# Side-chain swaps in a minibinder against a ParB/Sulfiredoxin domain

The site on this ParB/Sulfiredoxin domain-containing protein posed a problem of mixed chemistry. Its nonpolar side chains, which favor being covered, lay among acids and amides, which need hydrogen-bond partners if they lose contact with water. A 67-residue helical minibinder had to accommodate both.

Target sequence: MTNVITISSQKFLDEEIVAEKIAAEDFTVFVSPSFEIDGEEYRLMLDGHHSFAAAKEAGVEPVIIEQDGTDNDTICLLNAGNIDDFLAVNRNDCDFYDISTGRDVW

Starting binder: QSSSEEYADYRRRKEFRHRVILPYALGLNEIERQIEAAGGDRARVAELEREYAGLRAEMDYAEMVLP

All structures and outcomes were model predictions, and experiments might show otherwise. Each trial applied one or more swaps to the best design so far, called the parent, and was compared with it.

## 1. p.Tyr7Asp

Tyr7, in the binder's first helix, packed against target Phe12, Asp14, Ile17 and His50. The main prediction for p.Tyr7Asp was a weaker interaction, and the swap was dropped. Of those contacts, aspartate retained only Ile17, although binder Ser3 gained a hydrogen bond to target Asp14. A short, charged side chain probably could not cover the surface that the ring had occupied.

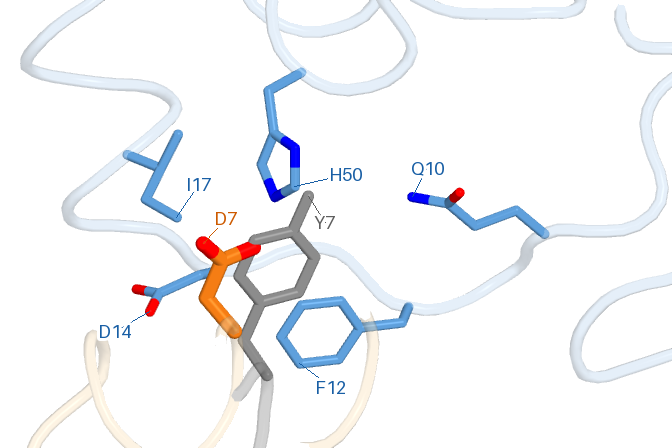
The p.Tyr7Asp swap near target Phe12, Asp14, Ile17 and His50, with the old side chain in gray, the new one in orange and target residues in blue. The close-ups each come from a single predicted structure, whose polar contacts are dashed; only those that persist from model to model count as bonds in the text.

## 2. p.Ala25Lys

Binder Ala25, further along the first helix, rested on target Leu77. What p.Ala25Lys produced was much weaker predicted binding, and it was discarded. The variant could not be placed reliably on the target. A long, charged side chain may have been a poor fit where a methyl group had met leucine.

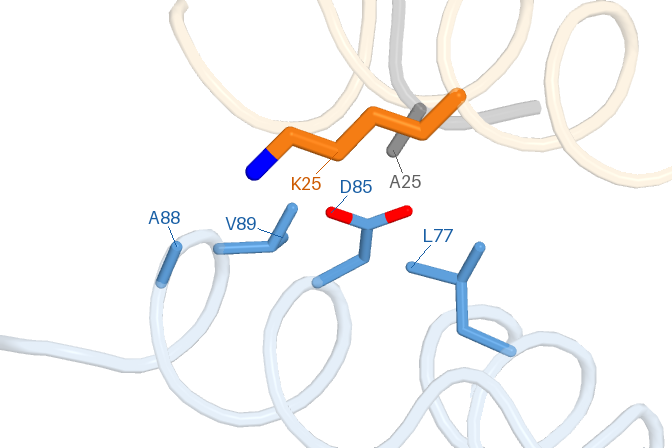
The p.Ala25Lys swap with target Leu77, Asp85, Ala88 and Val89.

## 3. p.Met59Gln

Met59, in the binder's second helix, only grazed target Asp85 and Ala88. Modelling of p.Met59Gln indicated severely impaired binding, so methionine stayed. No dependable binding geometry emerged. Such light contacts did not explain the loss, but a polar amide may have disturbed nonpolar packing, possibly within the binder itself.

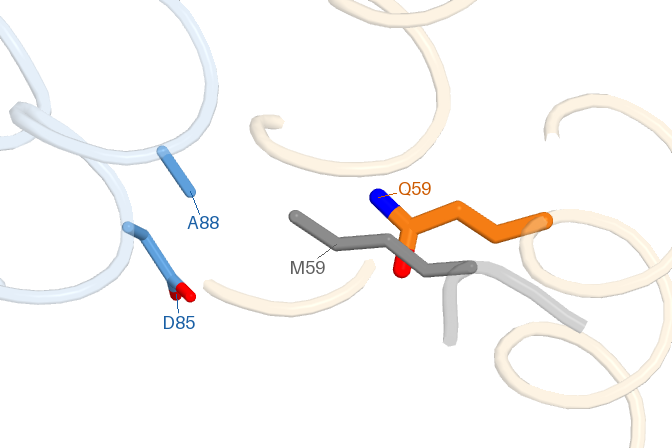
The p.Met59Gln swap beside target Asp85 and Ala88.

## 4. p.Ser4Arg/p.His18Phe/p.Leu26Ile

In the binder's first helix, Ser4 brushed target Asp14, His18 hydrogen-bonded to target Asp73, and Leu26 lay against target Leu77. For the p.Ser4Arg/p.His18Phe/p.Leu26Ile variant, predicted binding deteriorated sharply, and none of the swaps was kept. Its position on the target was uncertain. Phenylalanine could not supply histidine's hydrogen bond, and isoleucine branches closer to the backbone than leucine, but the individual effects could not be separated.

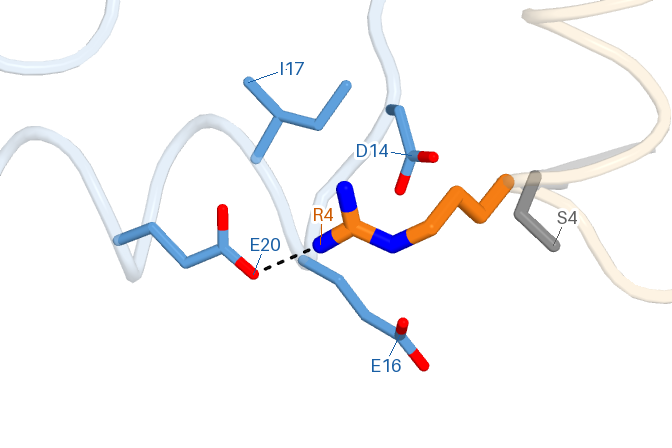
The p.Ser4Arg swap with target Asp14, Glu16, Ile17 and Glu20.

## 5. p.Ser4Asp

Binder Ser4, with its marginal contact to target Asp14, was next changed alone. The p.Ser4Asp swap left the binder's modelled hold about as it was, and the parent was retained. The new carboxylate sat near the like charge of target Glu16. Water may have screened the repulsion at this edge of the interface.

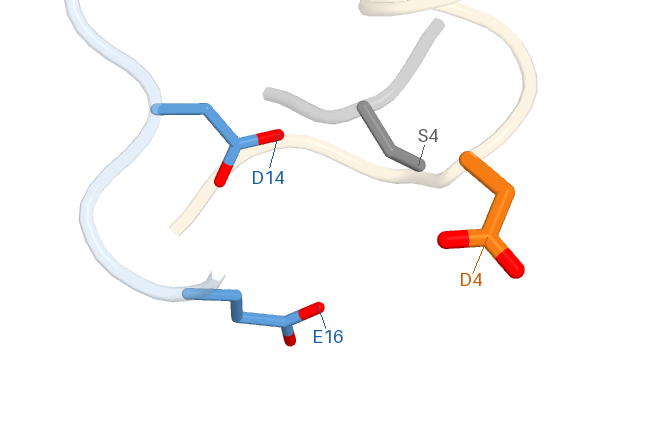
The p.Ser4Asp swap near target Asp14 and Glu16.

## 6. p.Ile21Tyr

Binder Ile21, midway along the first helix, packed against target Val89. The expectation from modelling was that p.Ile21Tyr greatly weakened binding, and it was rejected. Tyrosine still touched Val89, so the contacts alone did not account for the result. Its large, rigid ring may have fitted less well than an aliphatic side chain.

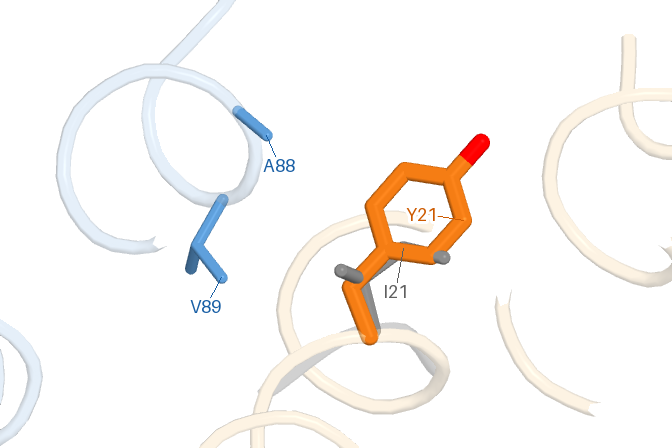
The p.Ile21Tyr swap with target Ala88 and Val89.

## 7. p.Met59Arg

This trial returned to binder Met59, at the fringe of target Asp85 and Ala88. The central finding for p.Met59Arg was a far weaker predicted interaction, and methionine again stayed. The complex had no trustworthy arrangement, despite the possibility of pairing arginine with Asp85. Together with the glutamine result, this suggested that the position tolerated polar groups poorly.

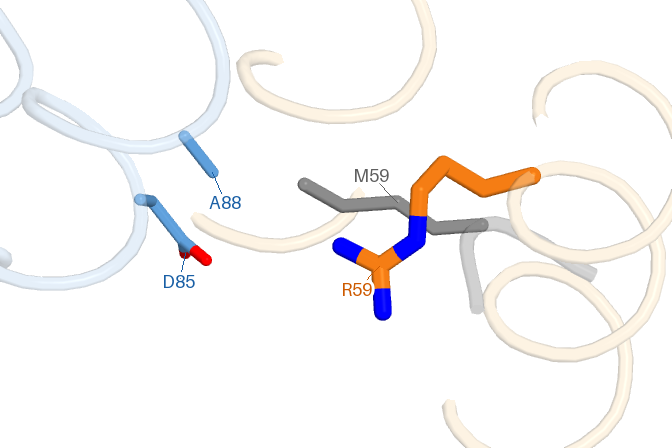
The p.Met59Arg swap beside target Asp85 and Ala88.

## 8. p.Ser4Tyr/p.Tyr7Thr/p.Leu28Asn

Binder Ser4 and Leu28 made glancing contact with target Asp14 and Asp85, respectively, while binder Tyr7 covered the target patch around Phe12 and Ile17. In the model, p.Ser4Tyr/p.Tyr7Thr/p.Leu28Asn produced much weaker binding, and the set was discarded. No convincing placement was found. Losing the ring at position 7 was a plausible contributor, given trial 1, but either accompanying swap could also have mattered.

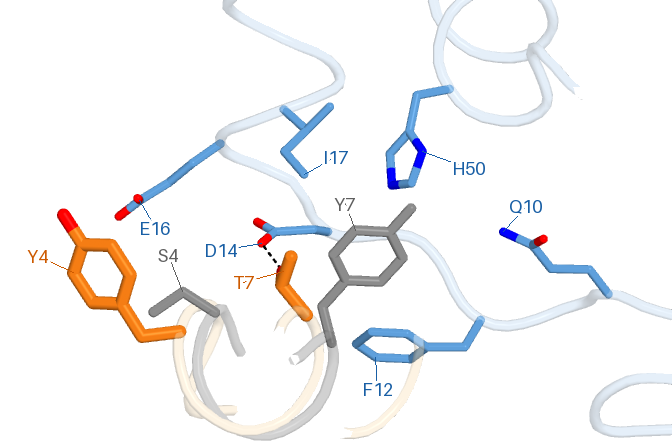
The p.Tyr7Thr and p.Ser4Tyr swaps with target Phe12, Asp14, Glu16, Ile17 and His50.

## 9. p.Lys14Asn

Lys14, in the binder's first helix, lay against Asn92 in a target loop. Model output for p.Lys14Asn showed improved binding, and this variant became the parent. Asparagine kept the packing and added a hydrogen bond to Asn92, while binder His18 gained one to the backbone of target Val89. These polar contacts probably helped, since an amide can both donate and accept hydrogen bonds.

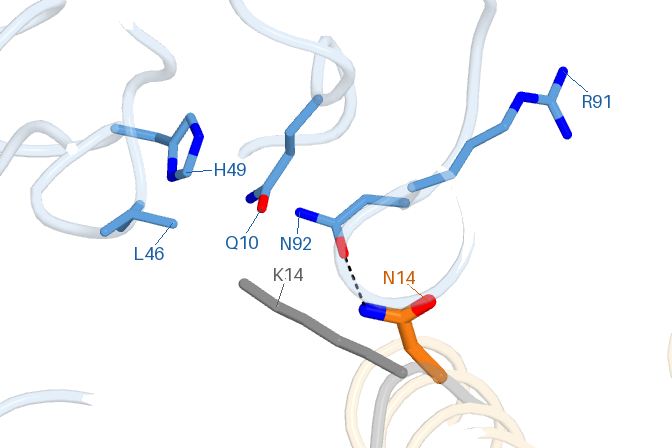
The p.Lys14Asn swap with target Gln10, Arg91 and Asn92.

## 10. p.His18Arg

In the new parent, binder His18 hydrogen-bonded to target Asn92 and to the backbone of target Val89 and Arg91. For the p.His18Arg variant, predicted binding improved, and the swap was carried forward. Arginine packed on Val89 and bonded to Asn92, suggesting that its hydrocarbon stem and polar tip suited this mixed surface.

Elsewhere, binder Arg11 formed a salt bridge with target Asp47, and binder Leu22 gained packing on target Thr74 and Leu77. Binder Tyr7 lost contact with target Asp14, binder Ile21 lost target Val89, and binder Asn14 lost its hydrogen bond. The benefit may therefore have reflected a wider rearrangement.

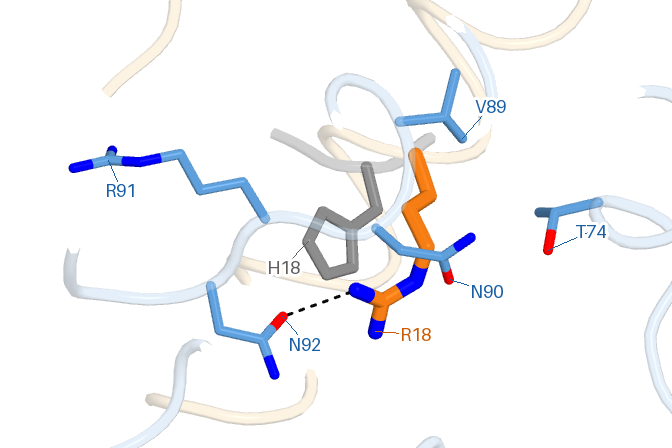
The p.His18Arg swap with target Thr74, Val89, Asn90, Arg91 and Asn92.

## 11. p.Pro23Gly

Pro23 lay within the binder's first helix and had no persistent target contact. The p.Pro23Gly swap left the modelled hold tighter than the parent's and was adopted. Glycine also stayed clear of the target, but binder Tyr7 and Ile21 regained target Asp14 and Val89, respectively. Binder Glu6 lost target Phe12, and the Arg11 salt bridge disappeared. Proline constrains a helix and lacks a backbone hydrogen-bond donor, so its removal may have let the helix settle better.

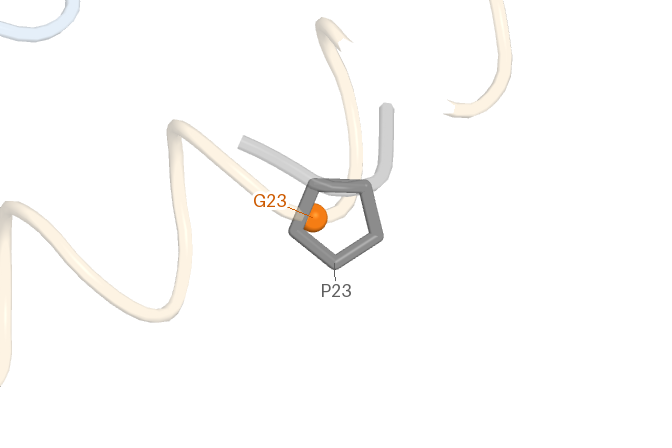
The p.Pro23Gly swap, with no target residue near enough to be drawn.

## 12. p.Arg18Val

In this parent, binder Arg18 only lightly touched target Val89 and Asn90. The calculations suggested that p.Arg18Val greatly weakened binding, so arginine remained. Valine skimmed target Thr74 and Val89, and binder Asn14 lost its packing on target Asn92, although binder Glu6 recovered target Phe12. Valine probably lacked the reach and polarity that histidine and arginine had offered.

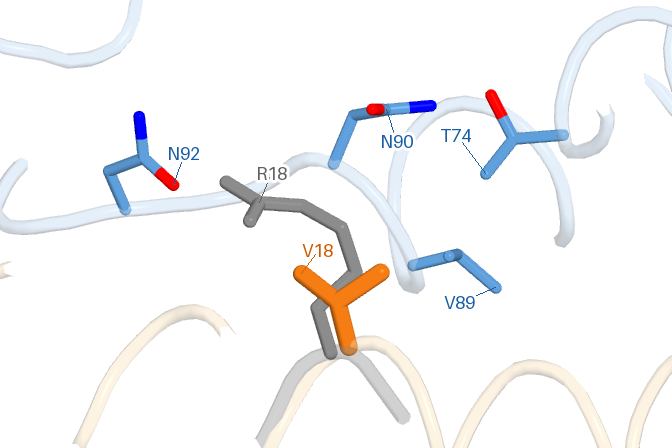
The p.Arg18Val swap with target Thr74, Val89, Asn90 and Asn92.

## 13. p.Arg56Leu

Arg56, in the binder's second helix, formed a salt bridge with target Asp85. The key prediction for p.Arg56Leu was a much weaker interaction, and it was rejected. Leucine made no lasting target contact. Binder Arg17 also lost its hydrogen bond to the backbone of target Arg91, while binder Glu6 regained target Phe12. Removing the charge pair was the likeliest cause.

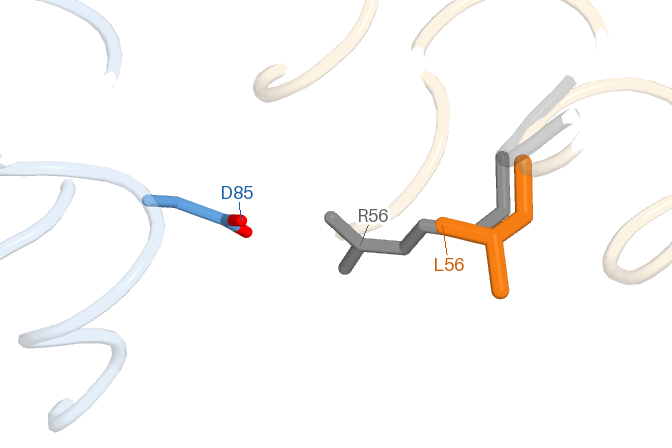
The p.Arg56Leu swap beside target Asp85.

## 14. p.Met59Phe

Binder Met59 still made only slight contact with target Asp85 and Ala88. What p.Met59Phe produced was essentially unaltered predicted binding, and the parent stood. The ring packed against both residues without an evident benefit. Since glutamine and arginine had fared badly, nonpolar character seemed to matter more here than added contact.

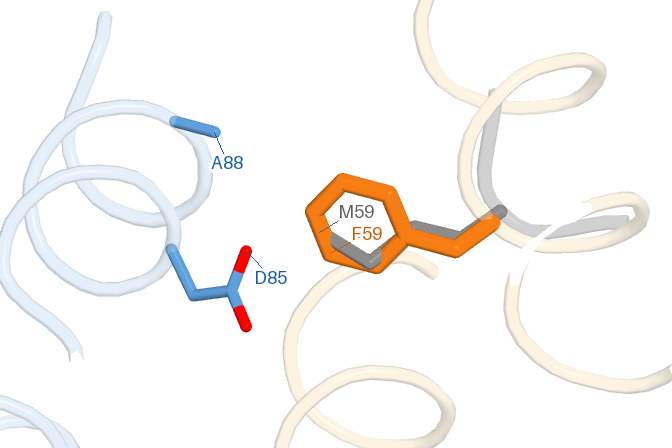
The p.Met59Phe swap beside target Asp85 and Ala88.

## 15. p.Ala25Arg

Binder Ala25 continued to sit against target Leu77. Modelling of p.Ala25Arg showed heavily impaired binding, and alanine was retained. Arginine instead packed on target Asp85 and formed a salt bridge with it, and binder Ser4, Glu6 and Arg11 gained contacts. However, binder Leu22 lost target Val89, and binder Asn29 and Glu32 lost their hydrogen bonds to target Asn82. As with lysine, a long, charged side chain probably disrupted a close fit, and the new salt bridges did not compensate.

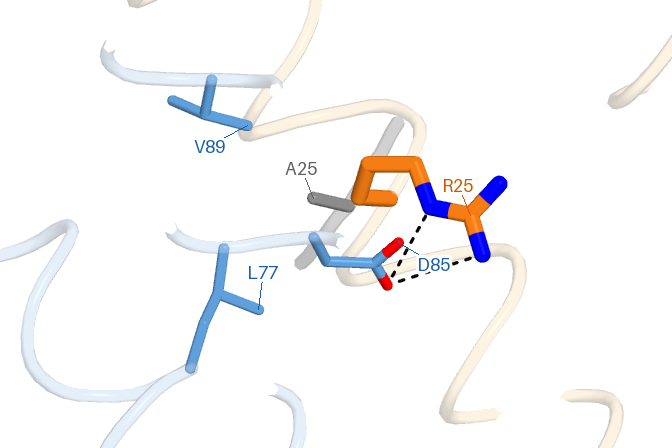
The p.Ala25Arg swap with target Leu77, Asp85 and Val89.

## 16. p.Asn14Lys/p.Ile21Leu/p.Asn29Leu

Along the binder's first helix, Asn14 packed on target Asn92 and Ile21 on target Val89, while Asn29 touched target Leu77 and hydrogen-bonded to target Asn82. For the p.Asn14Lys/p.Ile21Leu/p.Asn29Leu variant, computed binding improved, and it became the parent.

The restored Lys14 packed on Asn92 and now bonded to its backbone, Leu21 kept Val89, and Leu29 packed on target Ala80. Binder Arg19 gained a salt bridge with target Asp73, and binder Glu6 and Arg18 gained packing on target Phe12 and Asn90, respectively, while binder Leu22 lost Val89. Both nonpolar and polar contacts may have contributed, but no single swap could be credited.

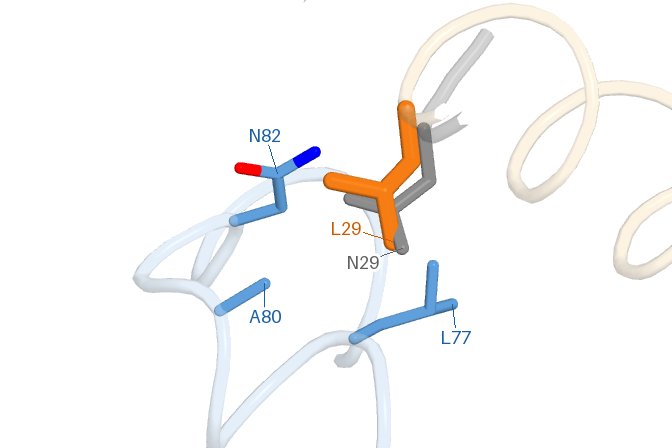
The p.Asn29Leu swap with target Leu77, Ala80 and Asn82.

## 17. p.Arg56Lys

Binder Arg56 was still paired with target Asp85. The p.Arg56Lys swap left the predicted hold much as it was and was not adopted. Lysine preserved the salt bridge. Set against the leucine result, this suggested that positive charge mattered more than arginine's particular shape.

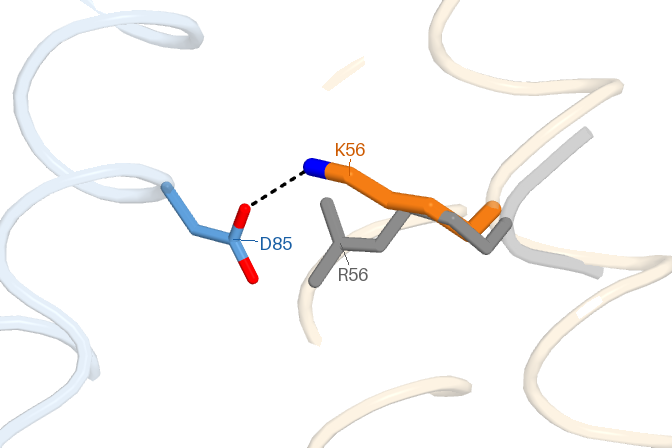
The p.Arg56Lys swap beside target Asp85.

## Final design and site preferences

The best design came from trial 16 and differed from the start by p.His18Arg/p.Ile21Leu/p.Pro23Gly/p.Asn29Leu, position 14 having returned to lysine. It was predicted to bind far better than the starting design, with a confidently modelled interface.

Final binder: QSSSEEYADYRRRKEFRRRVLLGYALGLLEIERQIEAAGGDRARVAELEREYAGLRAEMDYAEMVLP

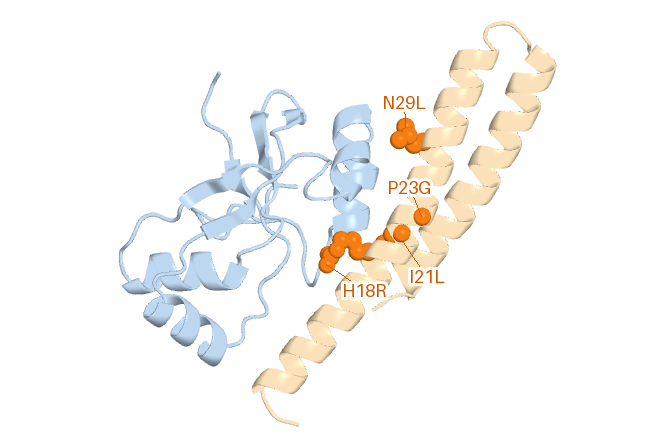
The final complex, with the target in pale blue, the binder in pale orange and side chains that differ from the start as orange spheres.

The predictions favored a first helix that matched each part of the target's surface. Near one end, the ring of binder Tyr7 covered target Phe12, Asp14, Ile17 and His50. Further along, binder Leu21, Leu22, Ala25 and Leu29 formed an aliphatic strip over target Val89, Leu77 and Ala80, with small size apparently important at position 25. Glycine was preferred to proline at position 23, away from the interface.

Around the target's Asn92 loop, the predictions favored hydrogen-bonding side chains: arginine at binder position 18, and asparagine or lysine at 14, depending on context. Binder Tyr10, Arg17, Arg19 and Glu32 supplied further polar contacts but were never varied. The second helix did best with a positive charge at 56, facing target Asp85, and a nonpolar residue at 59.

The changes to avoid, according to the predictions, were a small polar residue at binder position 7, valine at 18, tyrosine at 21, long charged side chains at 25, loss of the charge at 56 and polar groups at 59.